Side-chain changes in a nanobody against a plant glutaredoxin domain

The target, a glutaredoxin domain-containing protein from asterids: MVIVTRLVANKAVVIFSKSSCCICHSIRTLICSFGANPTVYELDEHPDGQLIERELKALGCKPCIPSVFIGQELIGGANEIMSMHLRGHLVPMLIKERAIWL

The starting nanobody, numbered sequentially rather than by an antibody scheme: QVQLQESGGGLEQAGDSLRLSCAASGLTSSFYYLGWFRQAPGKEREFVAYISTRRGTTYYTNSVKGRFTISRDNAKNTVYLQMNSLKPEDTAVYYCARAASYPYDDDDKAFDYWGQGTQVTVSS

Predicted starting complex, target first:
């Protein structure tokens, strides 16, 4: 997990995405709507995109996009983010990890 | 081939303490959660606690808050469940489990690898 570990280091929110993925853009938009500024890697445009996909799959990400890390912890994909939001946990976690203030 | 091995179960008196251990092997990632579940005879398996590997963030089911503590030793790839103030209701087989993604405390869908379990029996 060398590349994924490096890409998420020292970042409050990281989203692994593809430019062609509508669900990925919806998740990015949701997180941005709370004032977060996620670091987004578009794997279809990234020189190491295939290797990153292999690492995400080895983590158990099914599908491998979107994959969302908050505070360098793997949260999961679209289902996990939506579940966390609907239960009222997403915004508090973004605050806790200093991805947003207030 | 992720493998999880529980140990430390046994027979205790109500009010006593017991520490469970779970040794993990075959983990090639630093992005996972380790947790404990338990299953009493004739009941559904229930969530007890989990801990994140990178930040050590912990979560507990309500019935064990204040009595049980989950902790980890990353050098040994081992997670512990310190069980204090044991009650007869804590009698169960305790399972160690691994999740790749953020688990919720409502069911076990996030957990993809399981140990064989260790029996904890608490007499009154």
């Amino acid at each position: 997990m060398v590349i994924v570990t490096r890409l998420v280091a020292n970042k409050a929110v990281v989203i692994f995405s593809k430019s062609s993925c509508c669900i990925c853009h919806s998740i990015r938009t949701l997180i941005c709507s709370f004032g977060a500024n996620p670091t987004v890697y578009e794997l279809d445009e990234h020189p190491d995109g295939q290797l990153i996909e292999r690492e995400l799959k080895a983590l158990g990400c099914k599908p491998c996009i979107p994959s969302v890390f908050i505070g360098q912890e793997l949260i999961g994909g679209a289902n996990e983010i939506m579940s966390m939001h609907l239960r009222g946990h997403l915004v508090p976690m973004l605050i806790k990890e200093r991805a947003i203030w207030l | 081939q992720v493998q999880l091995q529980e140990s430390g179960g046994g027979l205790e008196q109500a009010g006593d303490s017991l520490r469970l251990s779970c040794a993990a092997s075959g983990l090639t990632s630093s992005f996972y959660y380790l947790g404990w579940f338990r299953q009493a005879p004739g009941k559904e398996r229930e969530f007890v606690a989990y801990i994140s590997t990178r930040r050590g963030t912990t979560y507990y089911t309500n019935s064990v808050k204040g009595r049980f503590t989950i902790s980890r030793d990353n050098a040994k790839n081992t997670v512990y469940l310190q069980m204090n103030s044991l009650k007869p209701e804590d009698t169960a087989v305790y399972y160690c489990a691994r999740a790749a993604s953020y688990p919720y405390d409502d069911d076990d869908k996030a957990f993809d690898y399981w140990g064989q379990g260790t029996q904890v029996t608490v007499s009154s």

The site spanned the target's strand residues Glu73 to Gly76 and the surrounding helices. On one side lay a largely nonpolar patch formed by target Val4, Thr5, Val8, Leu59 and Phe69, which the binder's CDR1 loop covered. CDR2 met target Glu73 and Glu97, while CDR3 ran from the strand to the helix bearing target Glu80, Ser83, Met84 and Arg87.

All structures and effects were computed, by comparing predicted interfaces, and none was measured. Each variant was made from the best design so far, called the reference, and compared with it.

1. The first variant combined p.Ser101Asn/p.Ala110Leu in CDR3. Ser101 had only grazed target Leu74, Ile75, Gly76 and Glu80, and Ala110 had no lasting contact. The pair was a large gain for predicted binding and became the reference. Asn101 packed against target Gly76 and Glu80 and hydrogen-bonded to the latter, while Leu110 stayed clear of the target. The longer reach of asparagine plausibly helped, although the two edits were not separated.

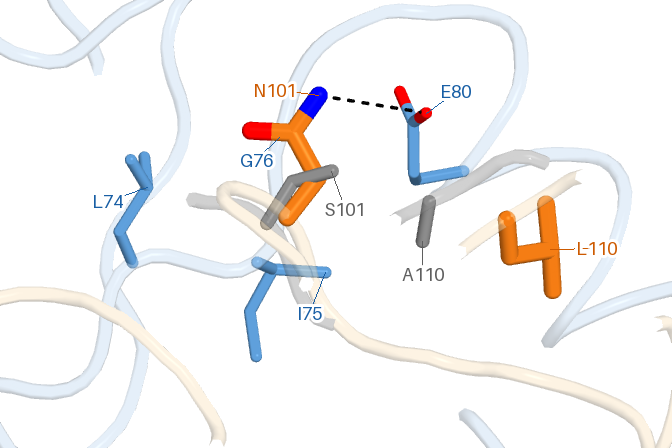
The p.Ser101Asn/p.Ala110Leu variant near target Leu74, Ile75, Gly76 and Glu80, with old side chains gray, new ones orange and target residues blue. In every panel, a dashed line is a polar contact in that particular model; only those that persist from model to model count as bonds in the text.

2. Consider p.Phe31Ile/p.Arg54Asn. Phe31 in CDR1 had rested on target Thr5, Val8, Leu59 and Phe69, and Arg54 in CDR2 on target Gln72 and Glu73. Together the edits greatly worsened predicted binding. Ile31 reached only target Leu59, Asn54 bonded to the target's Gln72 backbone, and the binder's hydrogen bonds around target Glu73 were rearranged. Poorer coverage of the nonpolar patch was a likely contributor.

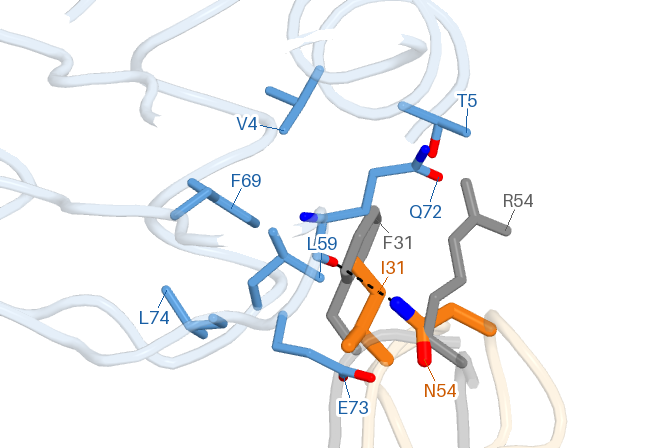
The p.Phe31Ile/p.Arg54Asn edits with target Leu59, Phe69, Gln72 and Glu73.

3. The binder was altered by p.Phe31Ile alone, replacing the ring that lay across the same patch. Its modelled grip was thereby loosened. Isoleucine again touched only target Leu59, and the binder's Asn101 lost its bond to target Glu80. Both side chains are hydrophobic, so the breadth of the ring appeared to matter.

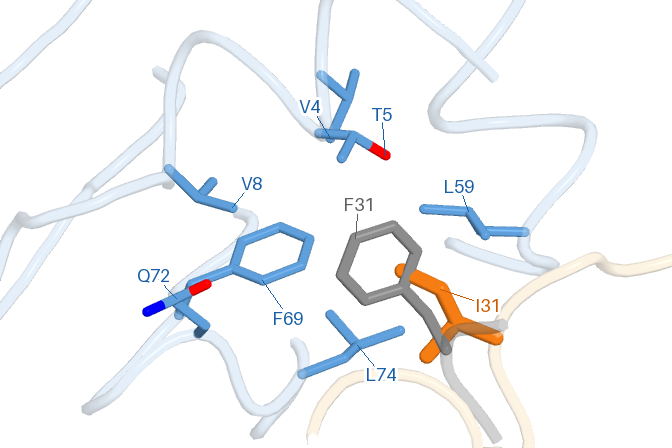
The p.Phe31Ile edit with target Thr5, Val8, Leu59 and Phe69.

4. In p.Phe31Trp/p.Tyr33Gly, the ring on the patch was enlarged, and Tyr33, which had hydrogen-bonded to the target's Leu74 backbone, lost its side chain. This variant lost much of its predicted affinity. It could not be placed reliably on the target, so its contacts were unknown. Tryptophan may have been too bulky, or glycine may have removed a needed support.

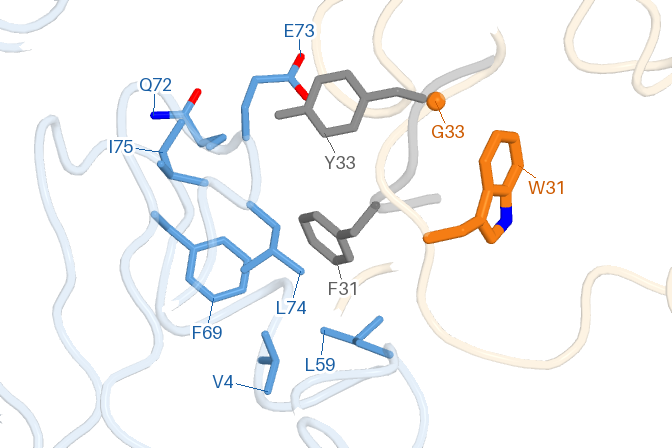
The p.Phe31Trp/p.Tyr33Gly variant laid onto the reference pose, with target Leu59, Phe69 and Leu74.

5. Variant p.Asn101Gly removed the side chain that had packed on target Gly76 and bonded to target Glu80. It was annotated as strongly affinity-lowering in the prediction. Gly101 merely brushed target Leu74 and Ile75. Glycine probably left this space unfilled and may also have made the loop more flexible.

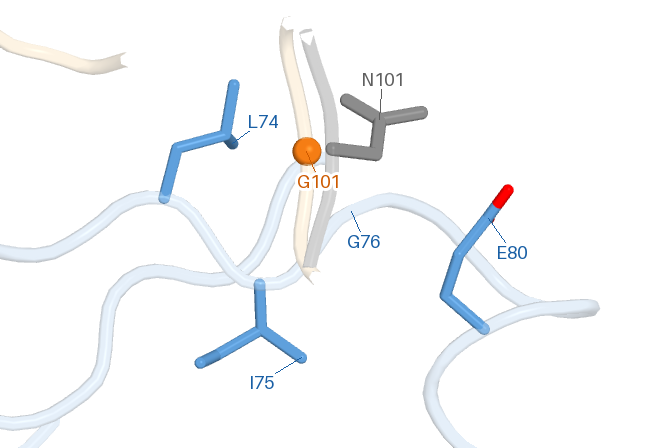
The p.Asn101Gly edit with target Leu74, Ile75, Gly76 and Glu80.

6. A change was made further along CDR3: p.Asp105Asn. Asp105 had packed against target Arg87 and formed a salt bridge with it. The computed outcome for binding was a decline. Asn105 hardly met the arginine. Because asparagine is nearly the same size as aspartate but neutral, the comparison pointed to the negative charge as the useful feature.

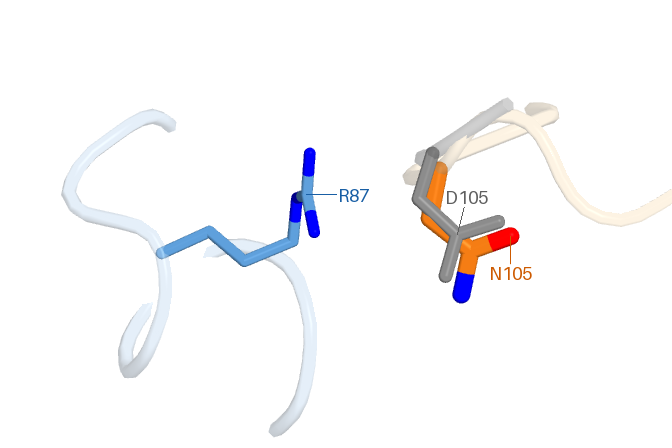
The p.Asp105Asn edit with target Arg87.

7. The edit p.Arg55His replaced a CDR2 residue that had hydrogen-bonded to target Gly71 and Glu73, packed on the latter and formed a salt bridge with target Glu97. It was a loss for predicted binding. His55 kept the first two partners and added a bond to target Gln72, but the salt bridge disappeared. Shorter and usually uncharged, histidine was presumably a poor substitute opposite the glutamate.

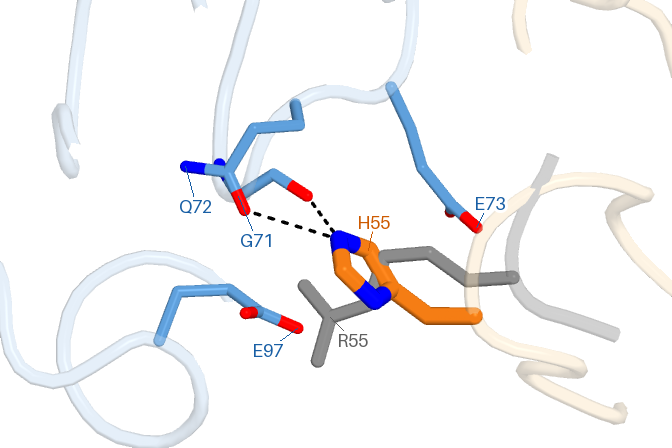
The p.Arg55His edit with target Gly71, Gln72, Glu73 and Glu97.

8. Consider p.Asp105Pro, at the aspartate paired with target Arg87, which worsened predicted binding. Pro105 made no lasting contact. The binder's Asp106 took over the salt bridge, but its Tyr104 shifted from target Glu80 and Ser83 toward Met84. A neighbouring charge apparently could not make up for the missing aspartate and the backbone constraint of proline.

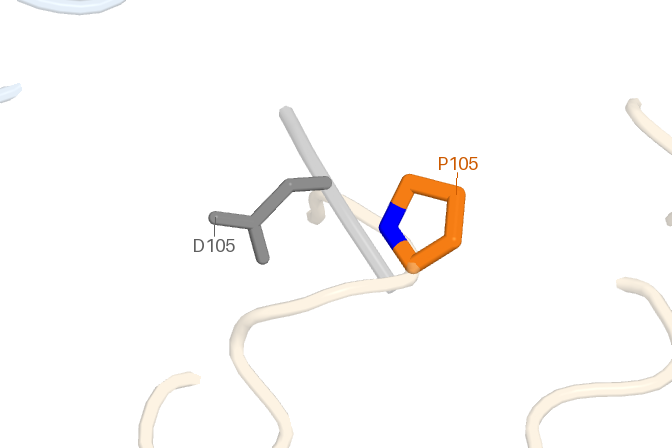
The p.Asp105Pro edit, with the old binder laid onto the new pose and no target residue near enough to draw.

9. The binder was altered by p.Asp107Ser, at a CDR3 position with no persistent target contact. Its modelled grip was thereby tightened, and the variant became the reference. Ser107 did not engage the target either, so contacts did not explain the result. One possibility was less repulsion within the loop's run of four aspartates.

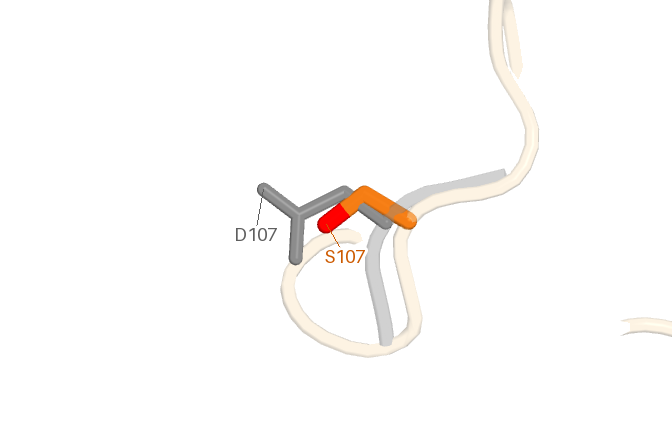
The p.Asp107Ser edit, with no target residue near enough to draw.

10. The p.Asn101Phe variant exchanged the amide that had met target Gly76 and Glu80 for an aromatic ring. It gained predicted affinity and became the reference. Phe101 gave up the hydrogen bond but kept both packing partners and extended to target Gly60, Cys61 and Leu74. Glycines leave room for a ring to lie close to the backbone, and filling that room seemed worth more than the bond.

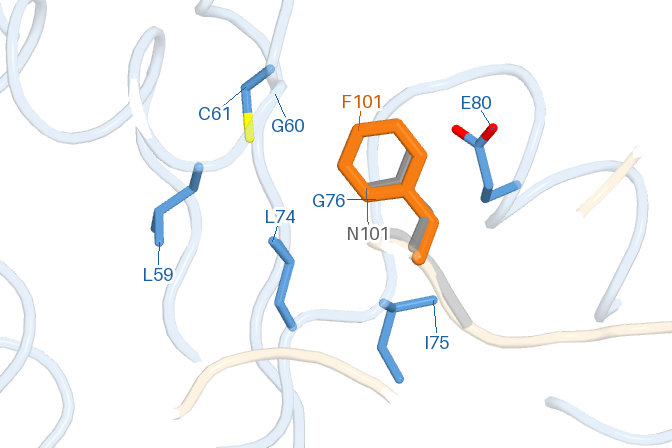
The p.Asn101Phe edit with target Gly60, Cys61, Leu74, Gly76 and Glu80.

11. Variant p.Phe31Thr/p.Tyr104Glu replaced two rings. Phe31 had by then covered the whole nonpolar patch and target Met1, and Tyr104 in CDR3 had lain against target Glu80, Ser83 and Arg87. The pair was annotated as strongly affinity-lowering in the prediction. No dependable binding arrangement emerged. Threonine was probably too small for the patch, and glutamate may have been repelled by target Glu80, but their shares could not be told apart.

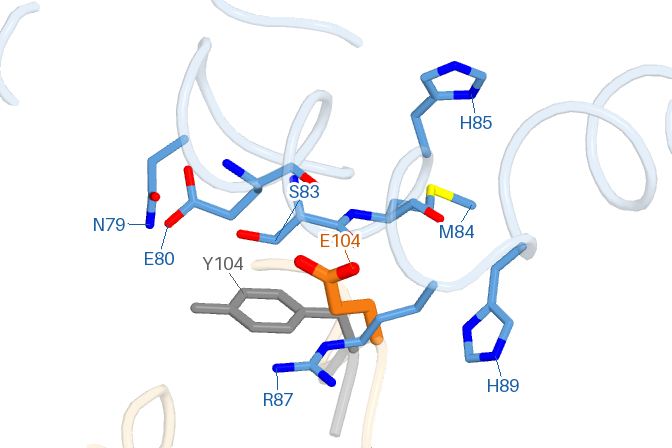
The p.Tyr104Glu edit laid onto the reference pose, with target Glu80, Ser83, Met84 and Arg87.

12. Two changes were made in CDR1: p.Thr28Lys/p.Tyr33Ser. Thr28 had skimmed target Met1, and Tyr33 had bonded to the target's Leu74 backbone. The computed outcome for binding was a steep decline. Lys28 remained marginal, Ser33 lost touch with the target, and the backbone bond of the binder's Tyr102 slipped from target Ile75 to Leu74. The short serine was the likelier cause, although it was not tested alone.

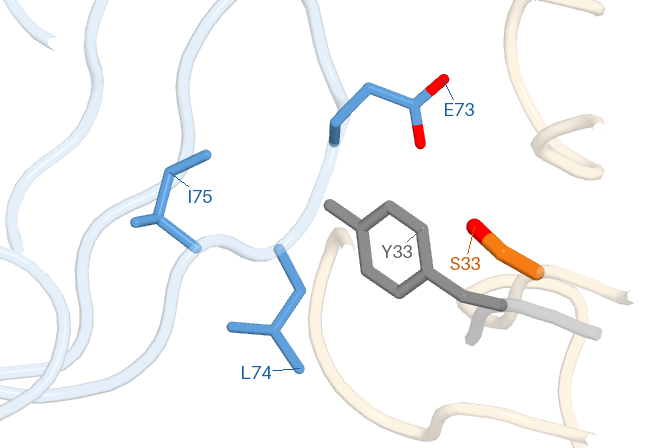
The p.Tyr33Ser edit with target Glu73, Leu74 and Ile75.

13. The edit p.Arg54Asn, now on its own, replaced an arginine that had packed on target Glu73. It was roughly binding-neutral in the prediction and was not kept. Asn54 bonded instead to the target's Gln72 backbone, perhaps trading one modest contact for another. This suggested that the edit had not driven the predicted loss in variant 2 by itself, though the reference had since changed.

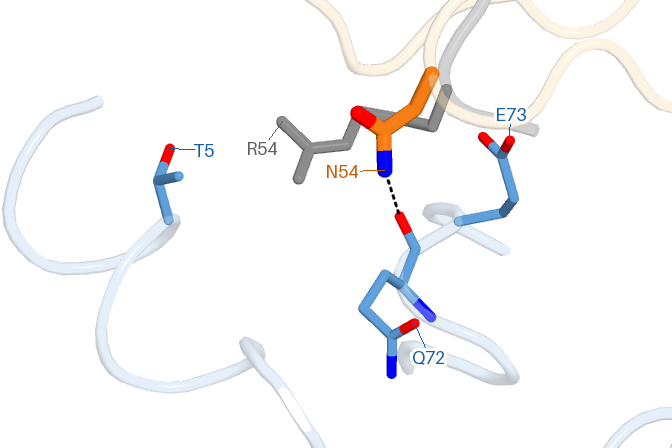
The p.Arg54Asn edit with target Thr5, Gln72 and Glu73.

14. Consider p.Thr28Ile, at the threonine that only skimmed target Met1. It left predicted binding about the same and was not carried forward. Ile28 did pack against target Met1 and Ala58, but such contacts at the rim of the site probably buried too little surface to matter.

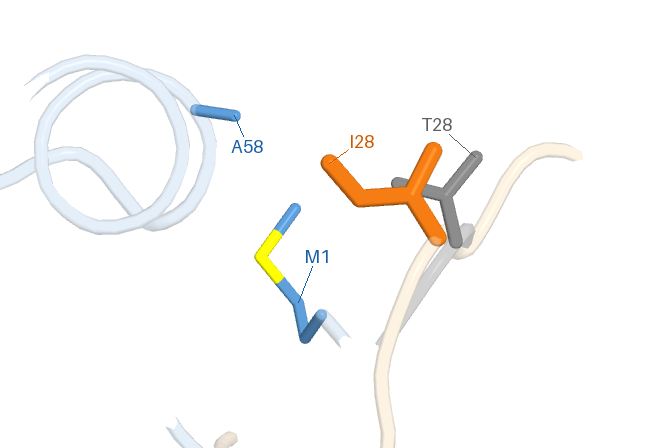
The p.Thr28Ile edit with target Met1 and Ala58.

15. The binder was altered by p.Thr57Glu/p.Tyr104Gly. Thr57 in CDR2 had lightly met target Lys96, and Tyr104 had rested on target Glu80, Ser83 and Arg87. The modelled grip was thereby greatly loosened. Glu57 formed a salt bridge with target Lys96 but also came close to the like-charged target Glu97, while Gly104 made no lasting contact. Lost ring packing and charge repulsion could both have contributed.

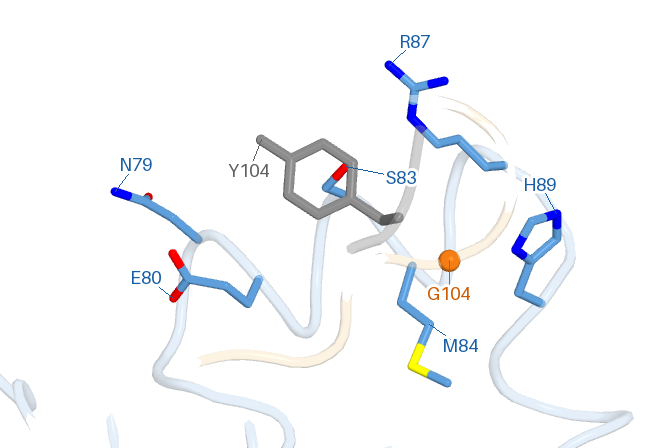
The p.Tyr104Gly edit with target Glu80, Ser83, Met84 and Arg87.

16. The p.Phe101Lys variant replaced the ring that had spanned target Gly60, Cys61, Leu74, Gly76 and Glu80. It lost predicted affinity. Lys101 kept the last two contacts and formed a salt bridge with the glutamate, but left the other three behind. As with asparagine, a polar partner for target Glu80 seemed less valuable than broad packing.

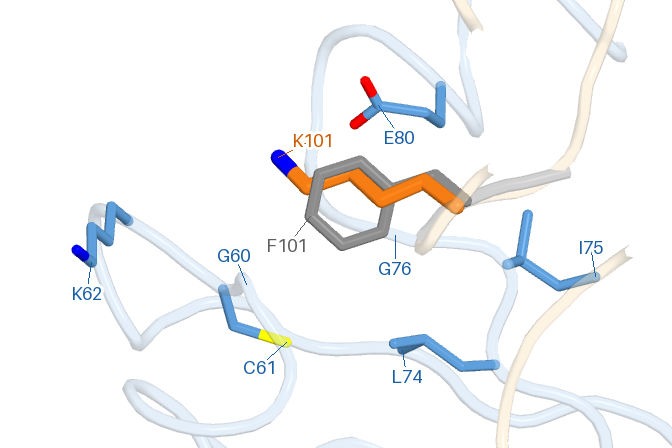
The p.Phe101Lys edit with target Gly60, Cys61, Leu74, Gly76 and Glu80.

17. Variant p.Phe31Ile was tried on the current reference, where Phe31 had covered target Met1, Val4, Thr5, Val8, Leu59 and Phe69. It was annotated as affinity-lowering in the prediction. Ile31 once more retained only target Leu59, and the binder's Tyr102 lost its backbone bond to target Ile75. The intervening CDR3 edits had apparently not removed the need for a broad side chain here.

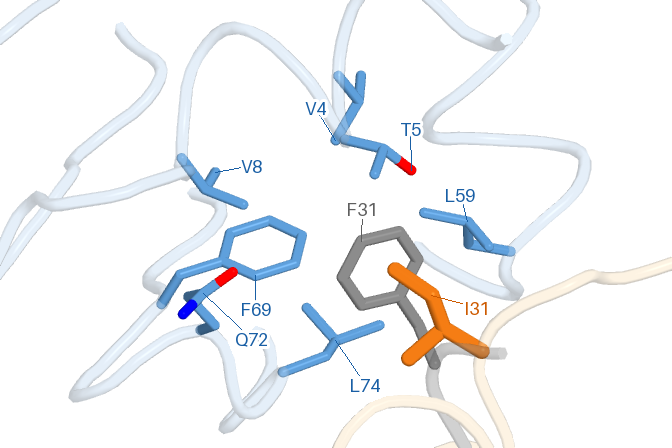
The p.Phe31Ile edit with target Val4, Thr5, Val8, Leu59 and Phe69.

18. A change was made in CDR3: p.Tyr102Gln. Tyr102 had joined target Ile75 through a backbone-to-backbone hydrogen bond and packed on target Ile75, Met84 and Met93. The computed outcome for binding was a steep decline. Gln102 kept all these partners and added a backbone bond to target Leu74, so the pattern of contacts did not explain it. A flexible polar amide may simply have suited these hydrophobic neighbours less well than a ring.

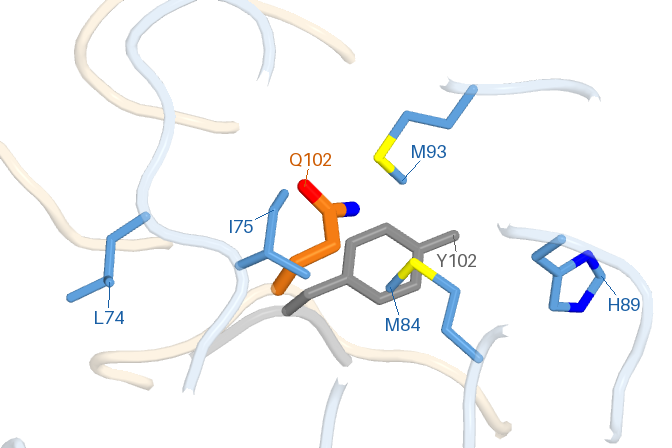
The p.Tyr102Gln edit with target Leu74, Ile75, Met84 and Met93.

19. The edits p.Tyr33Lys/p.Tyr104Arg put positive charges in place of the tyrosine bonded to target Leu74 and the one lying on target Glu80, Ser83 and Arg87. The pair was a large loss for predicted binding, and its position on the target was uncertain. Lysine may have fitted poorly beside the strand, and arginine may have been repelled by target Arg87, but neither was tested alone.

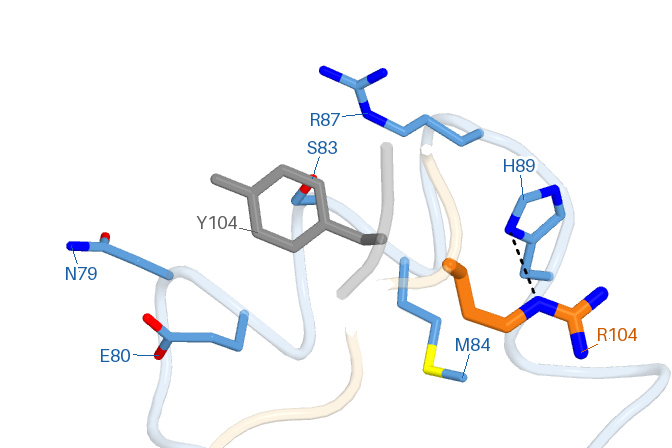
The p.Tyr104Arg edit laid onto the reference pose, with target Glu80, Ser83, Met84 and Arg87.

The best design overall was variant 10, which differed from the start by p.Ser101Phe/p.Asp107Ser/p.Ala110Leu. Its interface was modelled with confidence, and it was predicted to bind far better than the starting nanobody.

Its sequence: QVQLQESGGGLEQAGDSLRLSCAASGLTSSFYYLGWFRQAPGKEREFVAYISTRRGTTYYTNSVKGRFTISRDNAKNTVYLQMNSLKPEDTAVYYCARAAFYPYDDSDKLFDYWGQGTQVTVSS

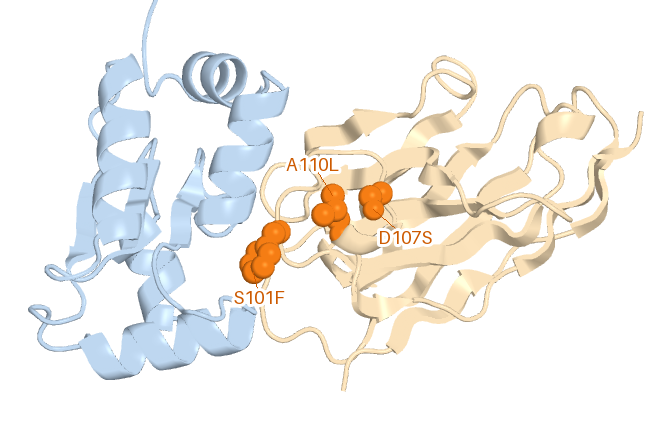
The final complex, with the target pale blue, the binder pale orange and the side chains that differ from the start as orange spheres.

The predictions favored aromatic rings at three binder positions: Phe31 across the target's Val4, Val8, Leu59 and Phe69; Phe101 over its Gly60, Cys61, Leu74 and Gly76; and Tyr102 against its Ile75, Met84 and Met93. They also supported keeping the binder's Tyr33 at the strand and Tyr104 on the helix, although those two were only ever replaced alongside other edits.

Among charges, the predictions favored a long basic residue at binder position 55 facing target Glu97 and an acid at 105 facing target Arg87. Away from the contact surface they preferred serine to aspartate at 107, for reasons that remained unclear, while the single edits at 28 and 54 made little difference. The changes they counselled against were shrinking the rings, removing either salt bridge, and giving up broad packing for one extra polar contact.